# Mutating a minibinder against a bacterial DUF3850 protein

The surface this binder covers on a bacterial DUF3850 domain-containing protein is made of strands, neighbouring loops and part of a helix, with aromatic and aliphatic side chains lying among charged ones. The 69-residue minibinder meets it with helices and strands of its own. All structures and binding outcomes here are computed, and none is measured in an experiment.

Target sequence: MHHKLKILPCYFKAVVAGDKRFEIRNNTDRGFQKGDTIAFEEIEKGLTRDTLTGNAVHAKITCVIDYNQFSNQVVFGFEVIEEFSNE

Starting binder: SRQIEAFLAKAADPAFLRSIPPELRPAMEALVRKARDFRDNGLDEDELFSQDYAIIKRDGRLVVEPHDQ

Predicted starting complex, target first:
């Protein structure tokens, strides 16, 4: 399955730099599973709407742990596949 | 908090710890450290690590901090 996730510039930079390789997400609907792909789409927050910067990083989920029995939160690890930017 | 105590009890179980993939163990250790901080500082919030939390390396250490989506 493929997921599109919005990400703020500071965390986007951390993913690209290798400082962010884990994510906490609610897993209520389709679920995050090992082998799923993610597009982290960089956004800038505005007063009325978020704006895509045109940068993205593509990742693959390498592991998932359901650690919280009281809510559908999971921690997953991921590896970066490639970066995208509009030129 | 009921969720914090439940998580810490689960994290103390050797069988659960053995089930964690090695690549996730640093993240689990960071979550345990954060949960202990919540408990030790008297935080009575019922939420354990919602999707608004980020796991990120800062100054060479893996930390858990609020993550605004």
């Amino acid at each position: 399955m493929h997921h599109k996730l919005k990400i703020l510039p500071c965390y986007f930079k951390a993913v690209v730099a290798g400082d962010k390789r884990f994510e906490i997400r609610n897993n209520t609907d389709r679920g995050f599973q090992k082998g799923d792909t993610i597009a982290f789409e960089e956004i800038e927050k505005g007063l009325t709407r978020d704006t895509l910067t045109g940068n993205a990083v593509h990742a693959k989920i390498t592991c998932v742990i359901d650690y919280n029995q009281f809510s559908n939160q999971v921690v997953f690890g991921f590896e970066v596949i490639e970066e995208f930017s509009n030129e | 908090s009921r969720q914090i105590e439940a998580f810490l009890a689960k994290a103390a179980d050797p069988a659960f710890l053995r089930s964690i993939p090695p690549e996730l163990r640093p993240a689990m250790e960071a979550l345990v450290r954060k949960a202990r901080d919540f408990r030790d500082n008297g935080l009575d919030e019922d939420e354990l690590f919602s999707q608004d939390y980020a796991i990120i390396k800062r100054d060479g250490r893996l930390v858990v901090e609020p993550h605004d989506q």

Each trial mutates the running best, initially the starting binder, and is compared with it.

## Trial 1: Phe49 to Met and Ile55 to Phe

How do these mutations affect the bound state? Prediction: it is strongly destabilised.

Binder Phe49, in helix 4, rests against target Tyr67, while binder Ile55, in strand 1, meets target Phe22 and Ile24. The variant cannot be placed reliably on the target. Losing one ring or crowding in another could be responsible.

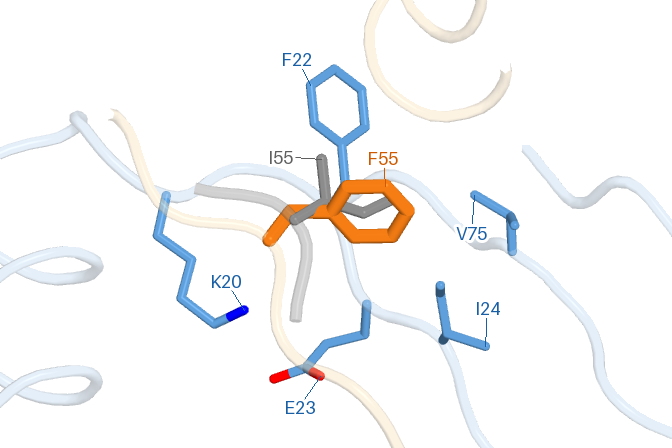
Binder Ile55 to Phe, with the old side chain gray, the new one orange, and target residues including Phe22 and Ile24 blue. Throughout, dashed lines are the polar contacts of just the one model drawn; the text follows the consensus of the predictions, so the two can differ.

## Trial 2: Glu23 to Gln and Leu24 to Arg

Is this variant better, worse or a tie? Prediction: far worse.

In binder helix 3, Glu23 touches target Cys63, and Leu24 nestles among target Phe22, Cys63, Val64, Ile65 and Val75. No dependable bound arrangement emerges after mutation. Burying arginine's charge in that greasy patch is a likely cost, though the two changes are not separated.

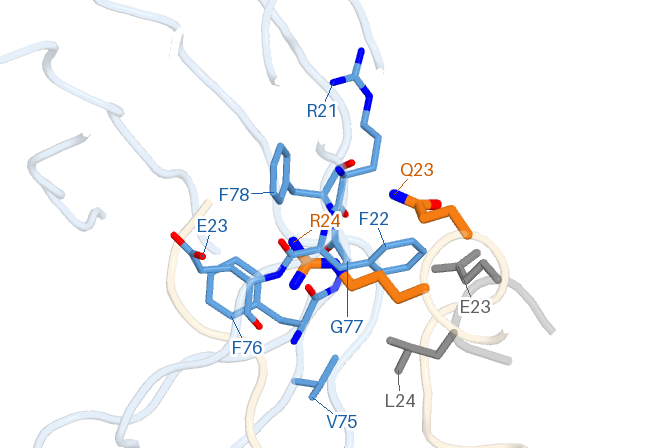
Binder Leu24 to Arg and Glu23 to Gln, overlaid on the earlier pose near target Phe22, Val75 and Phe76.

## Trial 3: Ala6 to Val and Ile55 to Tyr

Does this pair gain binding? Prediction: no, it loses binding.

Binder Ala6, in helix 1, lies against target Phe70, and position 55 again receives a ring where isoleucine meets target Phe22 and Ile24. The new contacts are uncertain, but both aromatic variants fare poorly, suggesting limited room at 55.

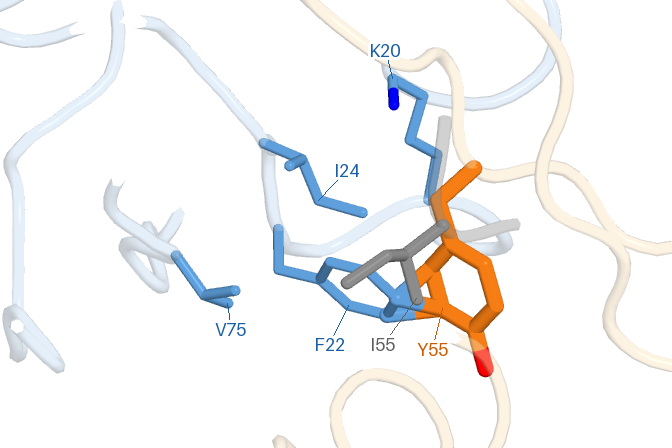
Binder Ile55 to Tyr beside target Lys20, Phe22, Ile24 and Val75.

## Trial 4: Glu23 to Tyr and His67 to Asp

Is the binder improved by these mutations? Prediction: it appears not; binding worsens sharply.

Binder Glu23 contacts target Cys63, and His67, in the binder's tail, leans on target Tyr11. The variant has no trustworthy pose, so it is unclear whether the added bulk or the relocated negative charge matters more.

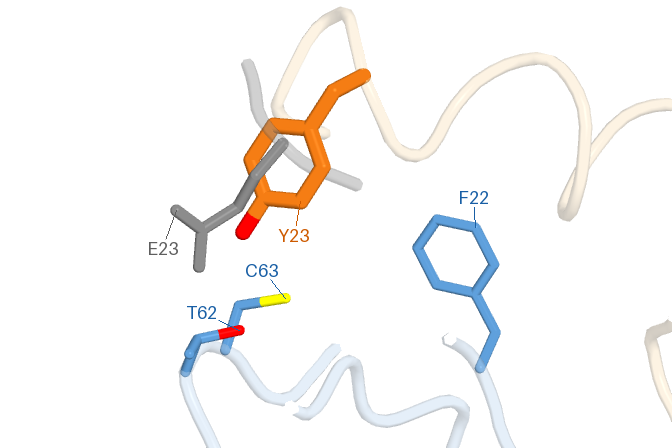
Binder Glu23 to Tyr near target Phe22, Thr62 and Cys63.

## Trial 5: Leu31 to Ala

What happens to affinity with alanine here? Prediction: it holds about steady.

Binder Leu31, in helix 3, only grazes target Ile24 and Val75, and alanine just brushes Ile24 and Tyr67. Elsewhere, binder Asp52 and Tyr53 gain contacts while Pro21 and His67 lose some. The leucine seems to contribute little, and the starting binder remains the running best.

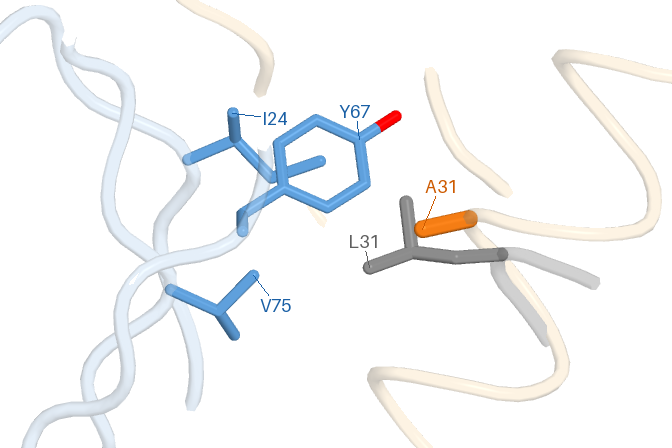
Binder Leu31 to Ala with target Ile24, Tyr67 and Val75.

## Trial 6: Ile55 to Val

What does removing one carbon do to the bound state? Prediction: it is stabilised.

Like isoleucine, valine fits against target Phe22 and Ile24 and hydrogen bonds through its backbone to Lys20. Binder Lys10 and Phe16 gain contacts with target Tyr67, and binder Met28 reaches target Val75, although binder His67 leaves target Tyr11. A smaller side chain that still suits a strand may let the surfaces settle together. Val55 is carried forward.

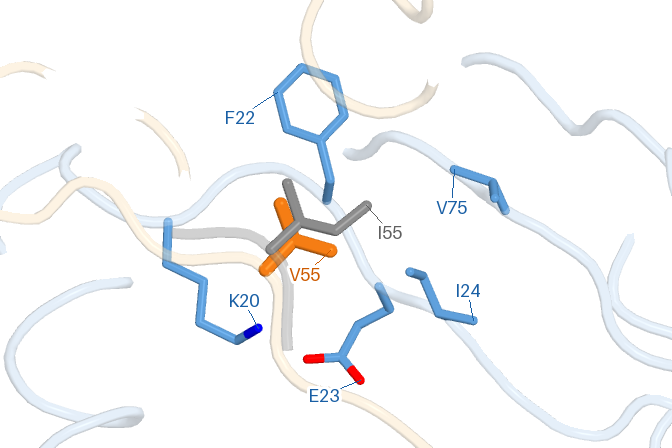
Binder Ile55 to Val among target Lys20, Phe22 and Ile24.

## Trial 7: Leu31 to Met and Tyr53 to Phe

Better, worse or a tie for this pair? Prediction: better.

In the running best, binder Leu31 now contacts target Ile24 and Tyr67, and methionine does the same. In binder strand 1, either ring at 53 rests on target Ile24, with a hydrogen bond joining the backbones. Binder Phe16 and Ile20 actually lose contacts, so the contacts do not explain the gain. Both mutations join the running best.

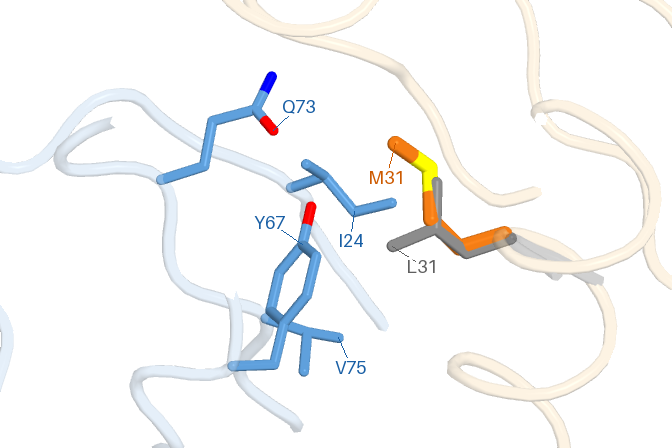
Binder Leu31 to Met near target Ile24, Tyr67, Gln73 and Val75.

## Trial 8: Phe49 to Tyr

Is this a gain-of-binding variant? Prediction: no, it loses a great deal of binding.

Binder Phe49 now lies against target Asn68, with its backbone hydrogen bonded to target Ser71. One added hydroxyl leaves the binder without a reliable placement. Perhaps that group lacks room or a hydrogen bonding partner.

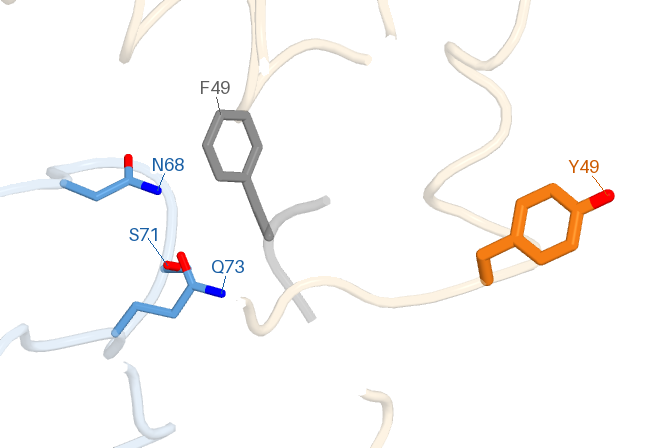
Binder Phe49 to Tyr, overlaid on the earlier pose beside target Asn68, Ser71 and Gln73.

## Trial 9: Lys57 to Leu

Does leucine improve the binder? Prediction: it appears not; binding worsens greatly.

In binder strand 1, both residues touch target Asp19 and pair with its backbone. Elsewhere, the losses include hydrogen bonds from binder Val55 to target Lys20 and from binder Glu23 to target Thr62. Lysine's positive charge may suit the nearby aspartate, although no salt bridge is modelled.

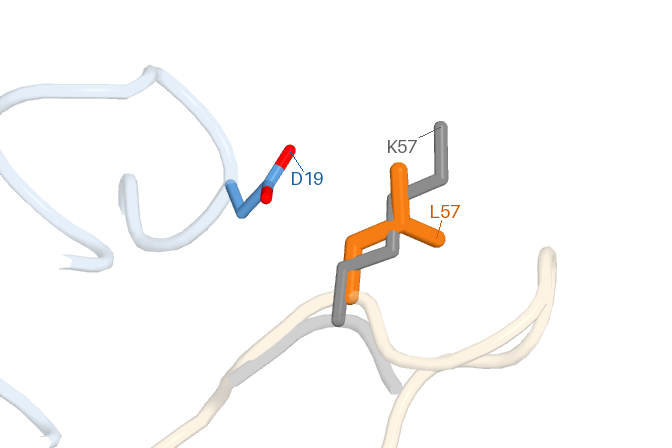
Binder Lys57 to Leu next to target Asp19.

## Trial 10: Lys10 to Gln and Val55 to Asn

What happens to affinity when these two amides are introduced? Prediction: it falls steeply.

Binder Lys10, in helix 1, hydrogen bonds to the backbone of target Tyr67, and binder Val55 covers target Phe22, Glu23 and Ile24. The variant's pose is unresolved. Polar asparagine probably suits that largely hydrophobic site poorly, and shortening the lysine may also cost a bond.

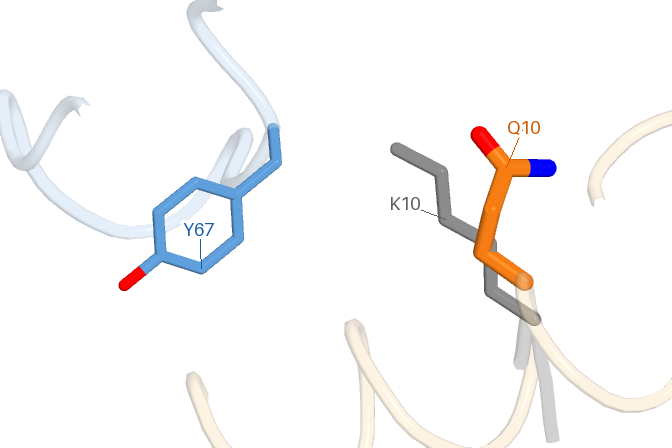
Binder Lys10 to Gln, overlaid on the earlier pose by target Tyr67.

## Trial 11: Glu65 to Trp

How does the bound state respond to tryptophan? Prediction: it is greatly destabilised.

Glu65, in binder strand 2, both touches and hydrogen bonds to target Tyr11. With tryptophan, no convincing complex is modelled. The large ring cannot accept a hydrogen bond as a carboxylate does, which may explain the loss.

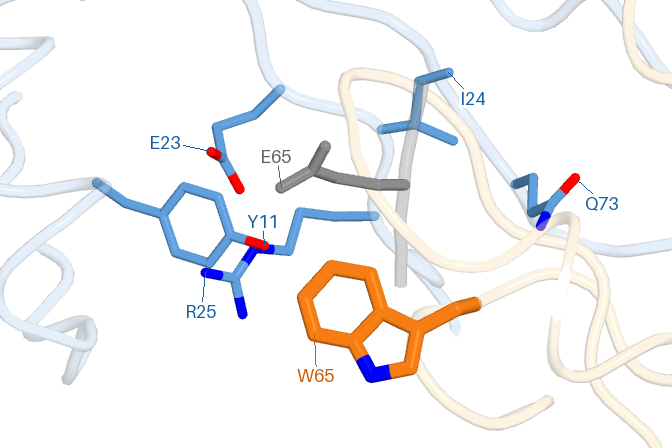
Binder Glu65 to Trp, overlaid on the earlier pose near target Tyr11, Glu23 and Arg25.

## Trial 12: Val55 to Glu and Glu65 to Phe

Does this combination come out better, worse or tied? Prediction: far worse.

Binder Glu55 forms a salt bridge with target Lys20 and still touches Phe22, but gives up valine's backbone hydrogen bond and its packing against target Glu23 and Ile24. Binder Phe65 contacts target Tyr11 without the old hydrogen bond. The new charge pair apparently cannot repay the combined losses.

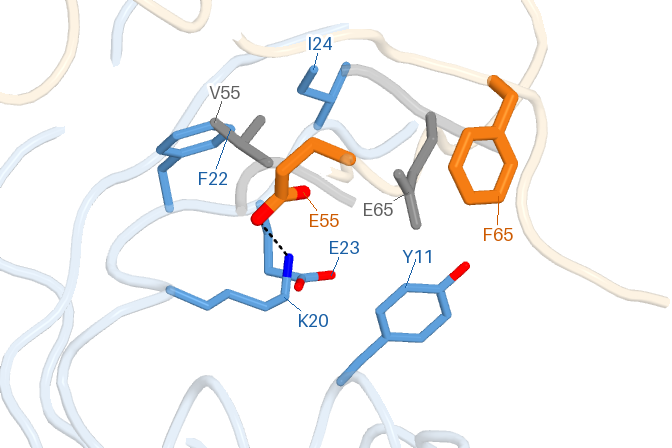
Binder Val55 to Glu and Glu65 to Phe with target Tyr11, Lys20, Phe22 and Ile24.

## Trial 13: Ala6 to Val and Ala27 to Ile

Do these larger side chains gain binding? Prediction: no, the effect is roughly neutral.

Binder Val6 keeps target Phe70 and adds target Gln69. In helix 3, binder Ile27 keeps target Phe22 and adds Val75. Other contacts also form, but binder Pro21 and Leu24 leave target Cys63, and binder Glu23 loses its bond to target Thr62. The changes may cancel, and neither mutation is kept.

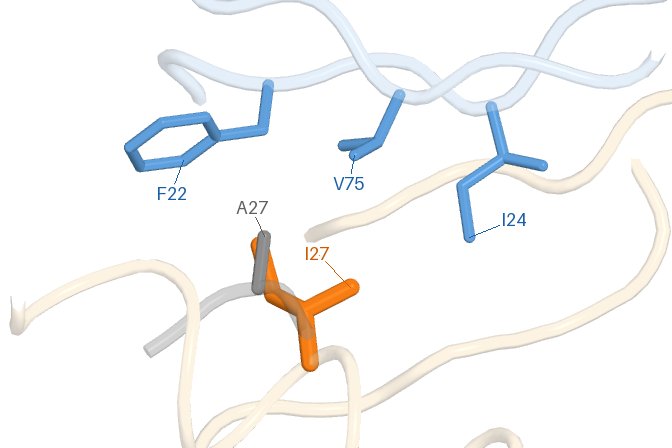
Binder Ala27 to Ile near target Phe22, Ile24 and Val75.

## Trial 14: Arg58 to His

Is the binder improved by histidine here? Prediction: it appears not; little changes.

Arg58, in binder strand 1, only skims target Tyr11, and histidine makes no consistent contact. The position seems peripheral, and the running best stands.

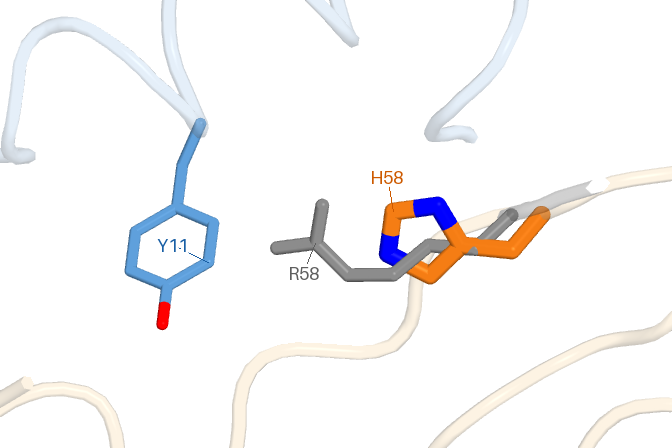
Binder Arg58 to His with target Tyr11.

## Trial 15: Phe49 to Val and Phe53 to Tyr

Where does affinity go when both phenylalanines are replaced? Prediction: it falls sharply.

Binder Phe49 contacts target Asn68 and Ser71, and binder Phe53 pairs with target Ile24. Their replacements cannot be positioned with confidence. Earlier designs accommodate Tyr53, so losing the ring at 49 is the likelier cause, though it is not tested alone.

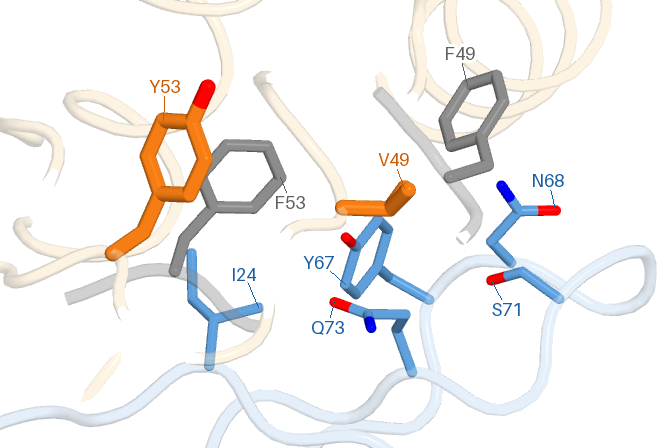
Binder Phe53 to Tyr and Phe49 to Val with target Ile24, Tyr67, Asn68 and Ser71.

## Trial 16: Gln3 to Lys and Ala6 to Ile

What is the impact of this pair on the bound state? Prediction: it is stabilised.

Both positions in binder helix 1 touch target Phe70 before and after, and the binder's terminal Gln69 gains a hydrogen bond to the backbone of target Lys6. Isoleucine and lysine's hydrocarbon stem may cover the aromatic ring more fully, but neither earns the credit alone. Both are carried forward.

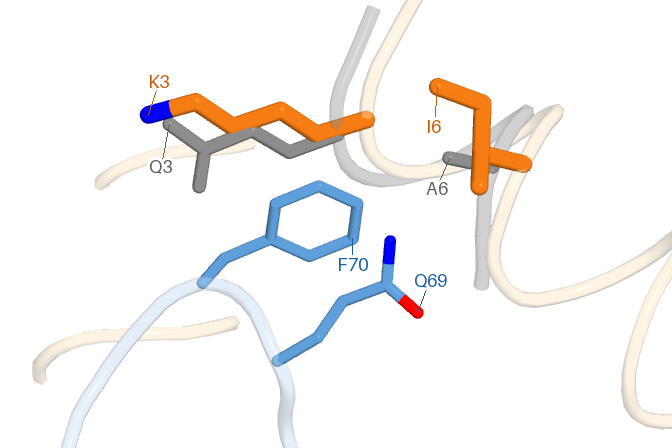
Binder Ala6 to Ile and Gln3 to Lys beside target Gln69 and Phe70.

## The resulting design

The overall best combines Gln3 to Lys, Ala6 to Ile, Leu31 to Met, Tyr53 to Phe and Ile55 to Val. It is predicted to bind far better than the starting binder, with a confidently modelled interface.

Final binder: SRKIEIFLAKAADPAFLRSIPPELRPAMEAMVRKARDFRDNGLDEDELFSQDFAVIKRDGRLVVEPHDQ

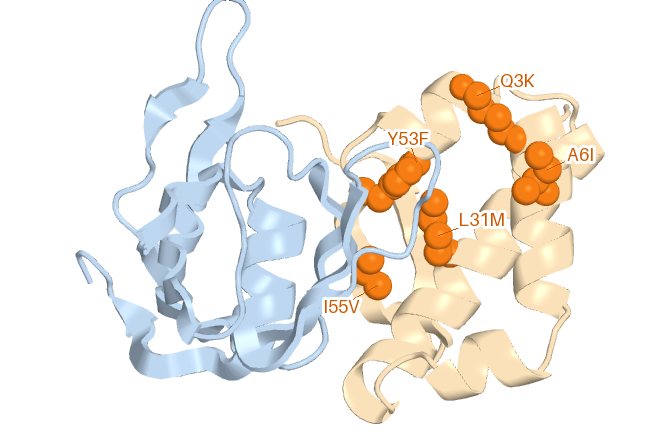
The whole final complex, with the target pale blue, the binder pale orange and side chains that differ from the start as orange spheres.

## What this target wants from a binder

The predictions favor a binder strand that hydrogen bonds through its backbone to target Asp19, Lys20 and Ile24. Along it, they prefer Phe53, a compact hydrophobic valine at 55, and lysine over leucine at 57.

They also favor nonpolar cover for the target's hydrophobic surface. Binder Leu24 sits in the patch around target Phe22 and Ile65, binder Phe7, Met28 and Met31 meet target Tyr67, and binder Lys3, Ile6 and Phe49 meet target Phe70. Polar side chains complete the modelled interface, with hydrogen bonds from binder Lys10, Glu23 and Glu65 to target Tyr67, Thr62 and Tyr11, respectively.

The clearest things to avoid in the binder, each tested alone, are tyrosine at 49, leucine at 57 and tryptophan at 65. Paired mutations also argue, less directly, against a charge at 24, aromatic or polar side chains at 55, and removing the ring at 49. At the centre of this interface, the predictions favor small adjustments that keep hydrophobic positions hydrophobic and leave the backbone pairing intact.